# Minibinder mutations against hydrogenase maturation factor HypA

The target is hydrogenase maturation factor HypA from the TACK group.

Target sequence: MHEWALAESIVLGVAEYVKGVGGSAAKRVVVSLGELQAIDKEVFEFALKELVRESPVKIGEIELIDEEAKFRCRLCGYVWRLKDVNLSEEVREAIHFVPEVVHTFLKCPKCGSRDYEVVSGRGVKVVSVEVIKDG

Starting binder sequence: DEEKQKEMLRFIKELKKKQRKSFMQLFKAKRRGDREALLSLYEEFTDFLDEMLEKVGDKFEPIVDHIYSLLDYVEEFVMQ

Computed backbone of the complex, before any changes:
């Protein structure tokens, strides 16, 4: 799912939620963006700005927070975060941009297995919506 | 191996740089209703992606998969 379509889904989803609870506007929206979602944050923020301006419901502020990437080794059960390993910034950016390359650069830090799963960091979620009700 | 990893990183970096620039330009062109610019940017970006596919060949499946996803996405975006 790419930046524009994702931003559109979020803005429309927030608008629908606000209407559904009888509100007139969203004062503040918090969106969690996973480290492994393959989204260019700068492009995504641009798309959000543009789509908020056209939203049928006024949206005041959108805050983006990170969802940390976590892995679980299938062989030994060790759990680690992407930030717990020593990687160059170039490798980190590559994994962020094309998450599927993670297996090229990472093995389980404890046992060396390449057989591990992603347990978090692939989500995009509206974590909270602060609704304004006129009245 | 390290040489393959370095080659992979170079492709990803080049792709990221072009994708960011092209997406910003495409979004802006669509936003202002400039259909001619939108189609021109679409053609430029798809030409770049086709060239990248040729360079990558079958060496780096995740990059190939990413490029095909981009081709589908940008076509849908422009057709909207």
């Amino acid at each position: 799912m790419h930046e524009w379509a994702l931003a559109e889904s979020i803005v429309l989803g927030v608008a629908e939620y606000v209407k559904g609870v009888g509100g007139s506007a969203a004062k503040r929206v918090v969106v969690s963006l996973g480290e492994l979602q393959a989204i260019d944050k700068e492009v995504f923020e641009f798309a959000l700005k543009e789509l908020v301006r056209e939203s049928p419901v006024k949206i005041g502020e959108i805050e983006l927070i990170d969802e940390e990437a976590k892995f679980r080794c299938r062989l030994c059960g060790y759990v680690w975060r992407l930030k717990d390993v020593n990687l160059s910034e170039e490798v980190r950016e590559a994994i962020h941009f094309v998450p599927e390359v993670v297996h090229t650069f990472l093995k389980c830090p404890k046992c060396g297995s390449r057989d591990y799963e992603v347990v978090s960091g692939r989500g995009v979620k509206v974590v909270s919506v602060e609704v304004i009700k006129d009245g | 191996d390290e040489e393959k990893q370095k080659e992979m990183l170079r492709f990803i970096k080049e792709l990221k740089k072009k994708q960011r620039k092209s997406f910003m330009q495409l979004f802006k062109a669509k936003r202002r209703g400039d259909r001619e610019a939108l189609l021109s940017l679409y053609e430029e970006f798809t030409d770049f992606l086709d060239e990248m596919l040729e360079k990558v060949g079958d060496k780096f499946e995740p990059i190939v998969d990413h490029i095909y996803s981009l081709l589908d996405y940008v076509e849908e975006f422009v057709m909207q």

All structures and outcomes described here are computed predictions, not experimental measurements.

## 1. Arg20→Lys

Arg20, in binder helix 1, forms salt bridges with target Asp40 and Glu42. Swap in lysine and the binder is predicted to bind much like the parent sequence. Lys20 keeps these bridges, suggesting that either long, positively charged side chain suits this acidic patch. Arginine stays.

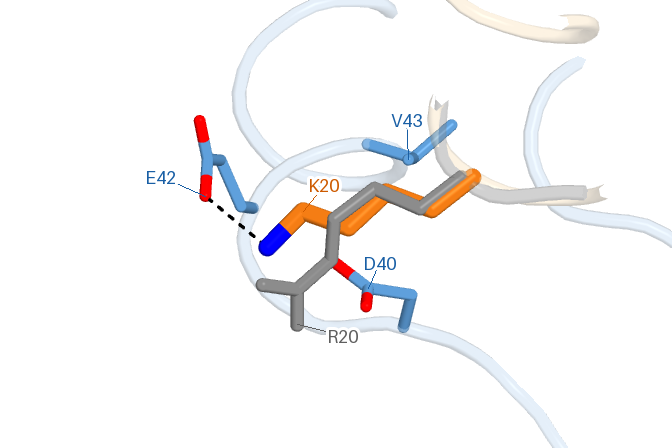
Arg20→Lys is shown with target Asp40, Glu42 and Val43, with the old side chain in gray, the new one in orange and target residues in blue. These views use one predicted model apiece and draw its polar contacts as dashes; a bond that most other predictions lack is treated as absent in the text.

## 2. Leu9→Tyr and Pro62→Asn

Leu9, in binder helix 1, rests against target Glu90, Val91 and Phe105, while Pro62, in helix 3, touches target Glu100 and Val101. Predicted binding after these mutations is weaker.

Tyr9 additionally reaches target Ala94, and Asn62 hydrogen-bonds to the backbone of Glu100, but binder Arg31 loses its salt bridge to target Glu50. The ring may be too bulky for its site, although the paired mutations cannot be judged separately. Neither is kept.

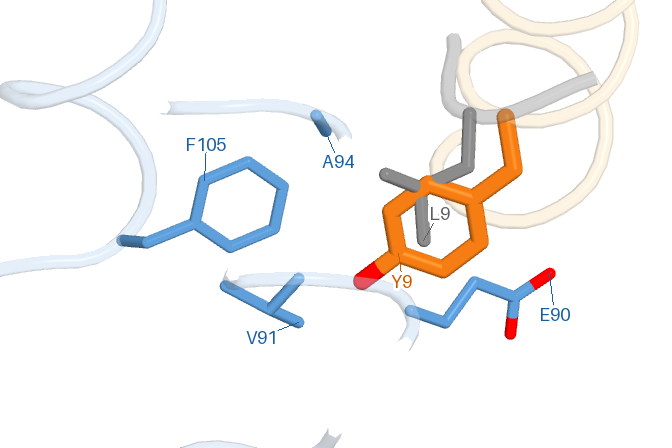
Leu9→Tyr is shown with target Glu90, Val91, Ala94 and Phe105.

## 3. Phe23→Tyr

Phe23, in binder helix 1, lies against target Glu3 and Val43. By prediction, Phe23→Tyr may leave the binder about as potent as the parent sequence. Tyr23 retains those neighbors and adds target Met1. Its hydroxyl finds no hydrogen bond to the target, which may be why it offers no advantage. Phenylalanine stays.

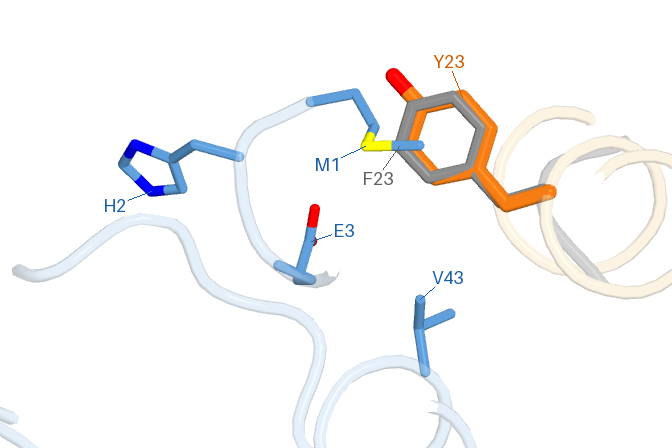
Phe23→Tyr is shown with target Met1, His2, Glu3 and Val43.

## 4. Phe27→Met

Phe27, in binder helix 1, meets a hydrophobic patch formed by target Trp4, Val43 and Phe46. Were the binder to take on methionine here, the predicted result would be improved binding.

Met27 covers the same patch and extends to target Met1 and Ala47. Binder Phe23 and Tyr73 also gain contact with Met1, the latter through a backbone-to-backbone hydrogen bond. Removing the rigid ring plausibly lets the target's N-terminus settle against the binder. This design becomes the parent sequence.

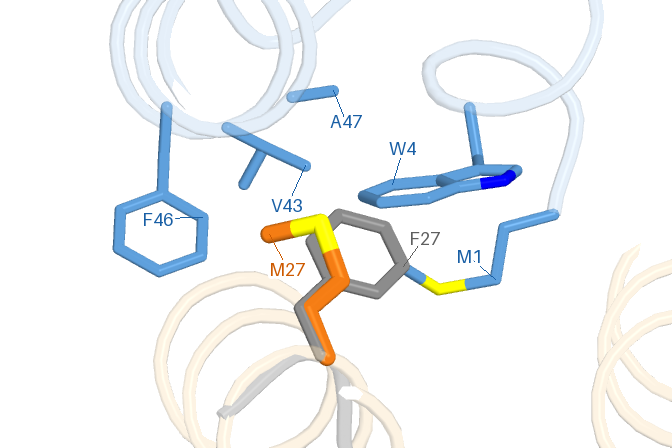
Phe27→Met is shown with target Met1, Trp4, Val43, Phe46 and Ala47.

## 5. Leu9→Trp

Binder Leu9 sits among target Glu90, Val91 and Phe105. The Leu9→Trp variant shows a loss in computed affinity.

Trp9 adds target Ala94, and binder Lys16 gains a salt bridge to target Glu93. However, binder Met8, Ile12 and Met27 lose contact with target Val101, Val98 and Met1, respectively. A large ring probably disturbs the neighboring packing, consistent with the tyrosine in design 2. Leucine stays.

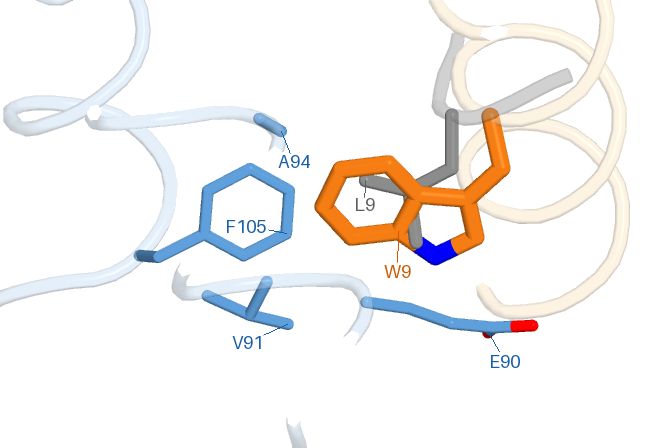
Leu9→Trp is shown with target Glu90, Val91, Ala94 and Phe105.

## 6. Phe23→Leu and Lys28→Asn

In binder helix 1, Phe23 now touches target Met1, Glu3 and Val43, and Lys28 lies against target Phe46. Swap in leucine and asparagine and the modelled binder ends up weaker.

Asn28 still meets Phe46, but Leu23 reaches only Val43. Binder Met27 also loses target Met1, Ile12 loses Val98, and Arg31 loses its bridge to Glu54. Poorer packing around the target's N-terminus is a likely cause, though neither mutation is isolated. Both are dropped.

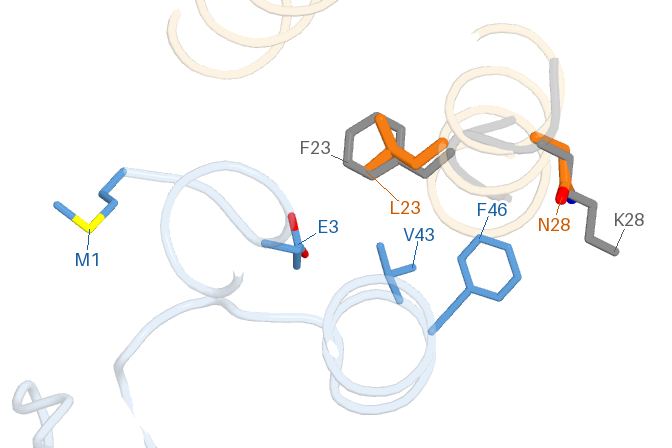
Phe23→Leu and Lys28→Asn are shown with target Met1, Glu3, Val43 and Phe46.

## 7. His66→Lys and Tyr73→Glu

In binder helix 3, His66 touches target Val98, while Tyr73 contacts target Met1 and His2 and shares a backbone hydrogen bond with Met1. Binding after these mutations is predicted to be stronger.

Lys66 adds packing against target Phe97 and a hydrogen bond to its backbone. Glu73 preserves the tyrosine's interactions and hydrogen-bonds to the backbone of His2, despite sitting near the like-charged target Glu3. Pairing charged side chains with exposed backbone groups may explain the gain, but credit cannot be divided. Both mutations enter the parent sequence.

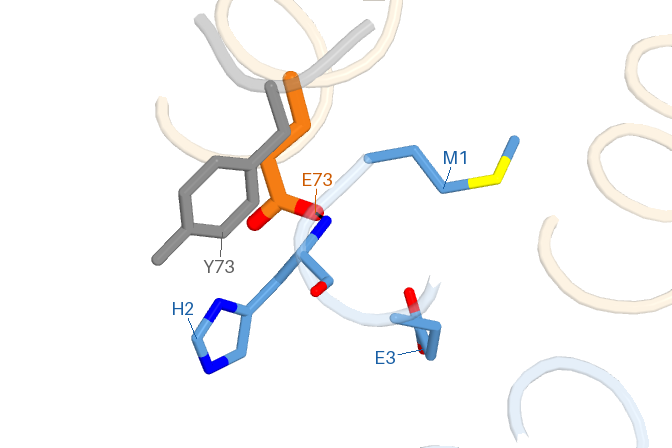
Tyr73→Glu is shown with target Met1, His2 and Glu3.

## 8. Arg20→Tyr

Binder Arg20 pairs with the carboxylates of target Asp40 and Glu42. Arg20→Tyr is expected to leave the binder roughly as potent as the parent sequence. Tyr20 gives up the salt bridges but hydrogen-bonds to Glu42 and leans on target Val43. These interactions may compensate, implying that positive charge is not essential here. Arginine stays.

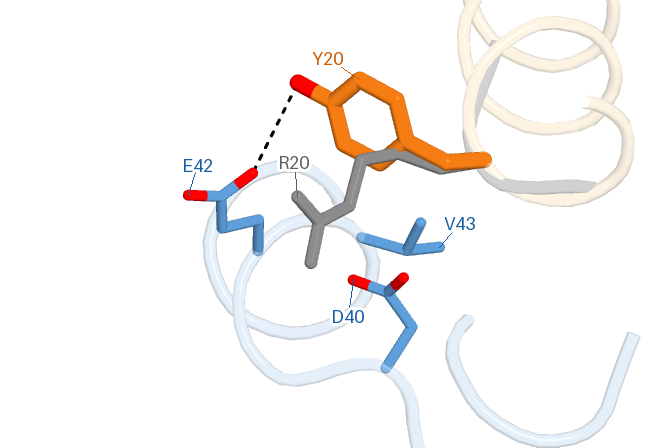
Arg20→Tyr is shown with target Asp40, Glu42 and Val43.

## 9. Leu9→Ile

Binder Leu9 contacts target Glu90, Val91 and Phe105. Were it to become isoleucine, the predicted result would be essentially unchanged binding. Ile9 keeps the same neighbors, while binder Ile12 gains target Phe97 and Lys13 forms a salt bridge with Glu90. The site appears to accept a leucine-sized aliphatic side chain more readily than an aromatic one. Leucine stays.

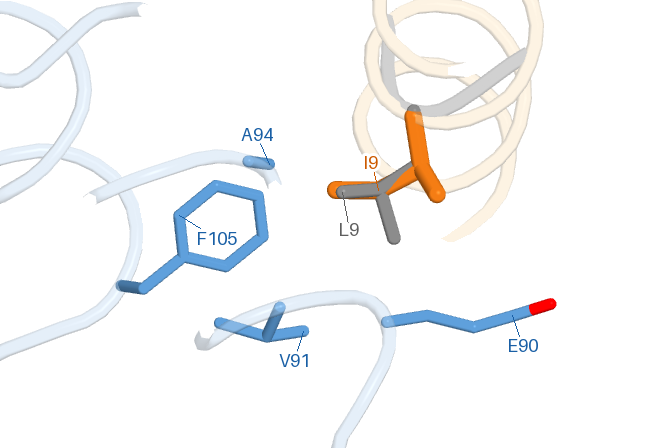
Leu9→Ile is shown with target Glu90, Val91, Ala94 and Phe105.

## 10. Pro62→Ser

In the current parent sequence, Pro62 rests on target Val101. The Pro62→Ser variant shows little change in computed affinity. Ser62 only grazes target Val98, Glu100 and Val101, so the proline's packing probably contributes little. This hints that tyrosine drove the loss in design 2, although asparagine is never tested alone. Proline stays.

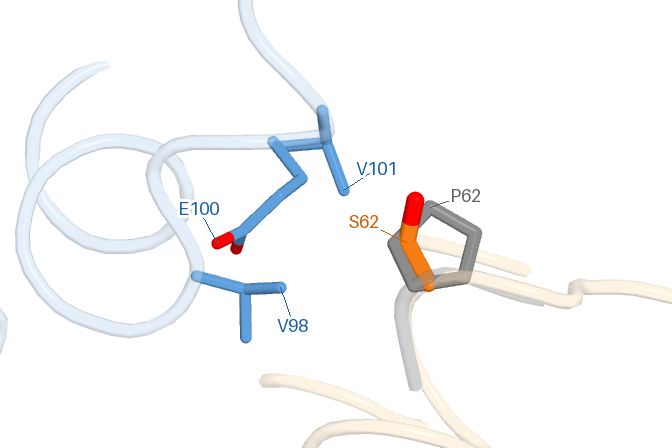
Pro62→Ser is shown with target Val98, Glu100 and Val101.

## 11. Met24→Leu

Met24, in binder helix 1, lies across target Val43 and Phe46. Swap in leucine and predicted binding ends up close to that of the parent sequence. Leu24 maintains these contacts and adds target Glu42. The side chains are similar in size and hydrophobicity, and apparently cover this surface equally well. Methionine stays.

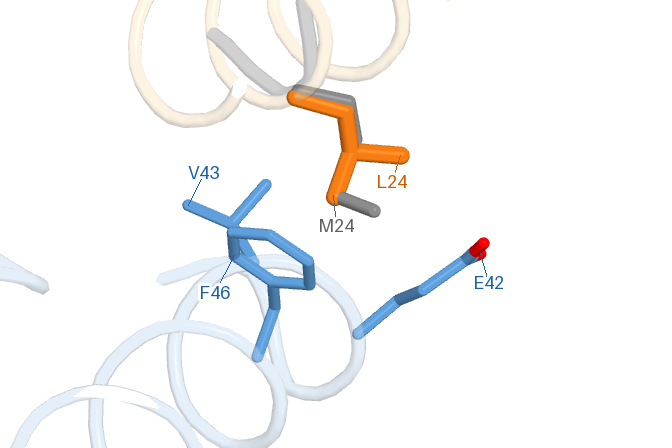
Met24→Leu is shown with target Glu42, Val43 and Phe46.

## 12. Met27→Ala and Phe77→Met

Binder Met27 touches target Met1, Trp4, Val43, Phe46 and Ala47, and Phe77, in helix 3, touches Met1 and Trp4. Modelled binding after these mutations is about the same.

Ala27 retains only Trp4 and Phe46, and Met77 only Trp4. Binder Phe23 loses target Met1 and Glu3, while Gln19 gains a hydrogen bond to Glu3. The contacts do not readily explain why so much lost packing is tolerated. The gain in design 4 may therefore owe more to removing the ring than to methionine's reach. Neither mutation is kept.

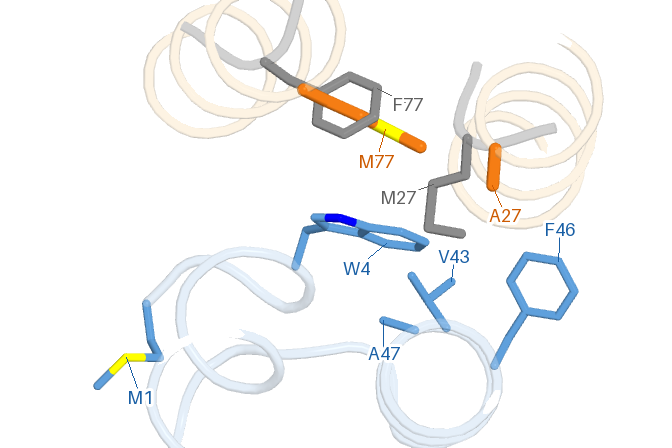
Met27→Ala and Phe77→Met are shown with target Met1, Trp4, Val43, Phe46 and Ala47.

## 13. Arg31→Val

Arg31, in binder helix 1, forms salt bridges with target Glu50 and Glu54. By prediction, Arg31→Val may render the binder more potent than the parent sequence.

Val31 forgoes the bridges and nestles against target Trp4 and Glu50. Exposed salt bridges often contribute little because they compete with water, and the arginine approaches the like-charged target Arg53 in some models. A compact hydrophobic contact with Trp4 plausibly serves better. This design becomes the parent sequence.

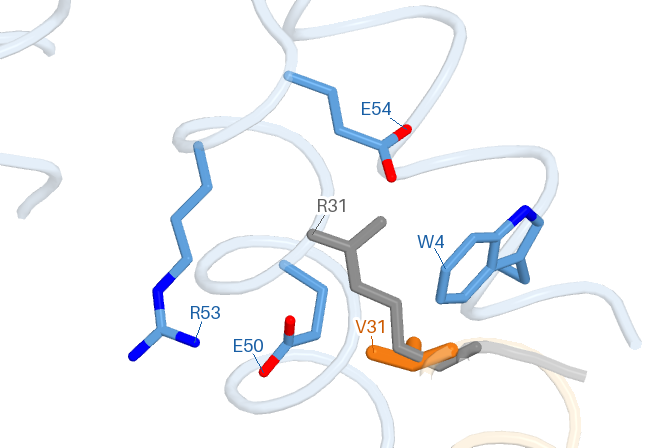
Arg31→Val is shown with target Trp4, Glu50, Arg53 and Glu54.

## 14. Met24→Leu with Val31 present

Binder Met24 still contacts target Val43 and Phe46. Were this parent sequence to take on leucine, the expected result would be no appreciable change in binding. Leu24 again adds target Glu42, while binder Gln5 loses its hydrogen bond to the backbone of target Thr104. The two hydrophobic residues still appear interchangeable, and methionine stays.

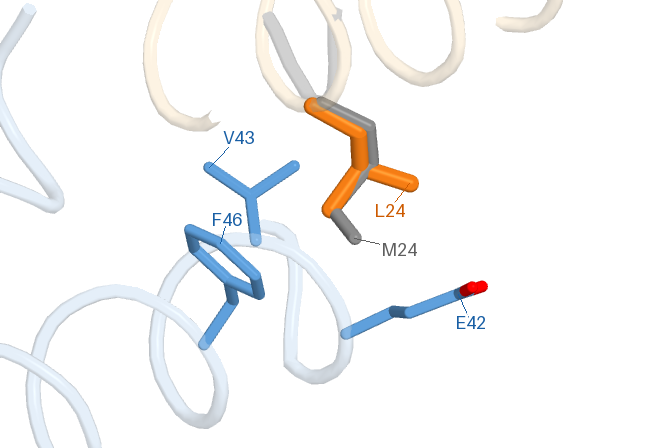
Met24→Leu is shown with target Glu42, Val43 and Phe46.

## 15. Lys16→Arg and Arg20→Lys

In binder helix 1, Lys16 lies against target Phe97, and Arg20 pairs with target Asp40 and Glu42. The double variant shows no clear change in predicted affinity. Lys20 preserves the pairing, while Arg16 keeps Phe97 and adds a salt bridge to target Glu93. Extra surface charge pairing seems to offer little, and neither mutation is kept.

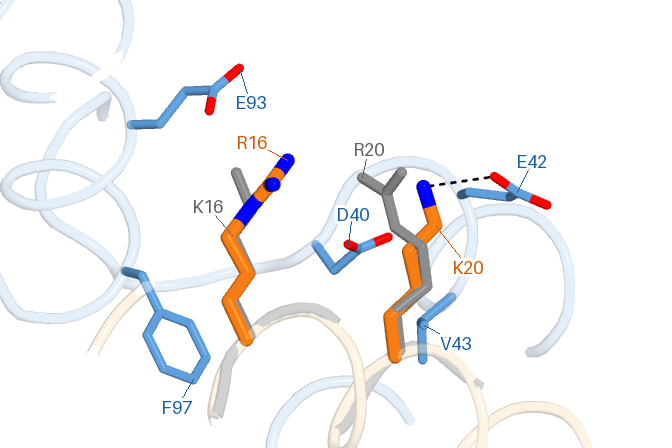
Arg20→Lys and Lys16→Arg are shown with target Asp40, Glu42, Val43, Glu93 and Phe97.

## 16. Arg20→Lys and Lys28→Arg

Binder Arg20 bridges to target Asp40 and Glu42, and Lys28 rests on target Phe46. Swap in these mutations and the binder is predicted to bind like the parent sequence. Both new residues reproduce the old contacts, probably because each exchange conserves positive charge and a long aliphatic stem. Neither is carried forward.

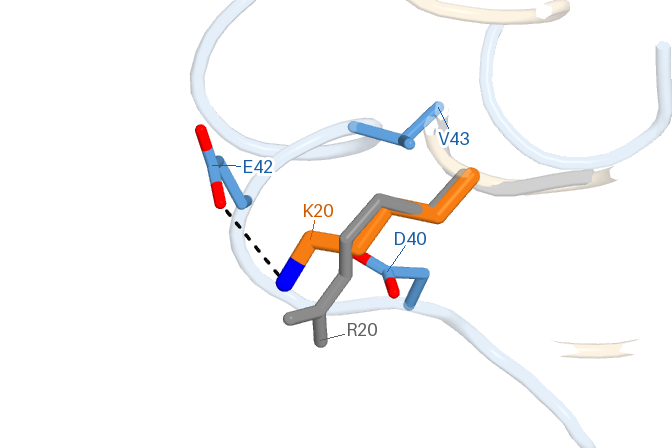
Arg20→Lys is shown with target Asp40, Glu42 and Val43.

## 17. Arg20→Lys and Met79→Asn

Binder Arg20 engages target Asp40 and Glu42, whereas Met79, in helix 3, makes no consistent contact with the target. Computed binding after these mutations is much the same. Lys20 retains the salt bridges and Asn79 also stays clear of the target, which likely explains the indifference. The parent sequence is unchanged.

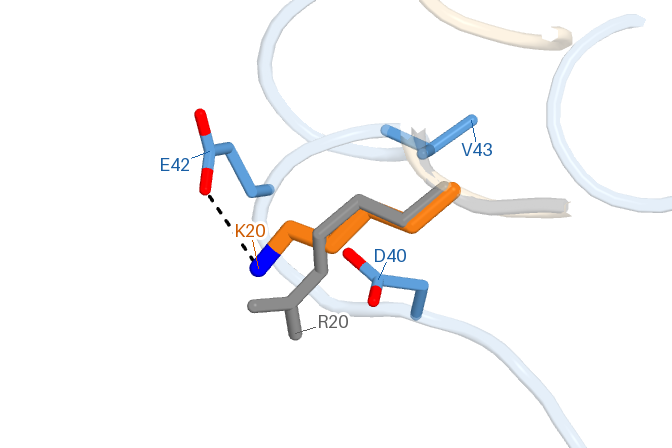
Arg20→Lys is shown with target Asp40, Glu42 and Val43.

## 18. Gln19→His

Gln19, in binder helix 1, touches target Phe97. Gln19→His is predicted to leave the binder about as potent as the parent sequence. His19 keeps Phe97 and hydrogen-bonds to target Glu3, but binder Phe23 loses contact with that glutamate. The changes may offset each other, and glutamine stays.

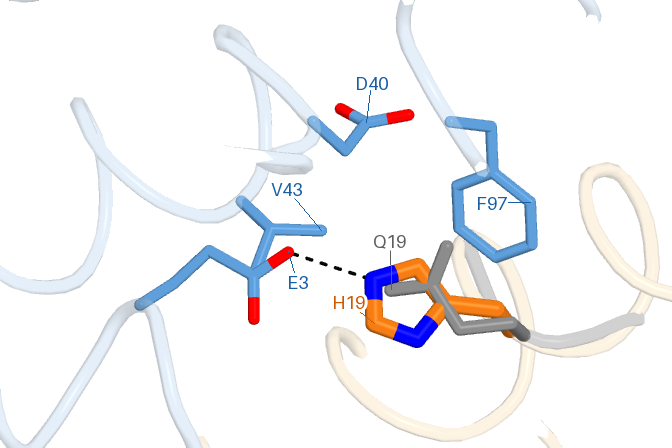
Gln19→His is shown with target Glu3, Asp40, Val43 and Phe97.

## Final design and what the predictions favor

The best design overall is design 13, which carries Phe27→Met, Arg31→Val, His66→Lys and Tyr73→Glu. It is predicted to bind far better than the starting sequence, and its interface is modelled with confidence.

Final binder sequence: DEEKQKEMLRFIKELKKKQRKSFMQLMKAKVRGDREALLSLYEEFTDFLDEMLEKVGDKFEPIVDKIYSLLDEVEEFVMQ

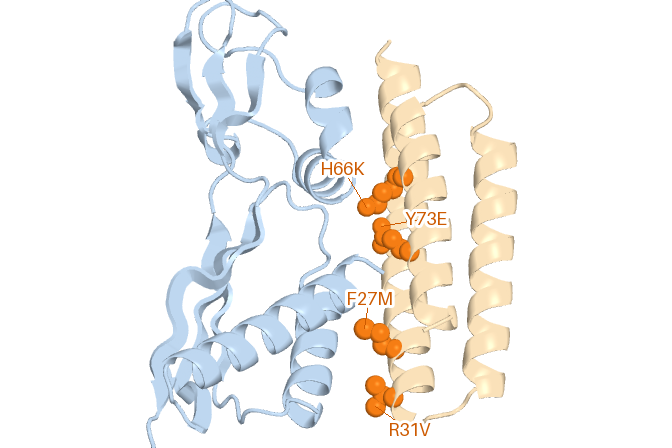
The final complex is shown with the target in pale blue, the binder in pale orange and side chains that differ from the start as orange spheres.

The predictions favor hydrophobic coverage of two target surfaces by binder helix 1. On the first, binder Met8, Leu9, Ile12 and Leu15 cover target Val91, Ala94, Phe97, Val98, Val101 and Phe105. Of these binder positions only 9 is varied, and it suits leucine or isoleucine.

On the second, binder positions 23, 24, 27 and 31, supported by Phe77, cover target Met1, Trp4, Val43 and Phe46. The preferred side chains are an aromatic ring at 23, methionine or leucine at 24, methionine over phenylalanine at 27, and valine over arginine at 31. In helix 3, Lys66 and Glu73 are favored as a pair, hydrogen-bonding to the backbone of target Phe97 and His2.

Binder position 20 accepts arginine, lysine or tyrosine, and the conservative changes at 16, 19 and 28 make little predicted difference. The predictions argue against bulky rings at position 9 and against shortening residues 23 and 28 together. They also caution against pursuing extra salt bridges or hydrogen bonds at the expense of neighboring packing.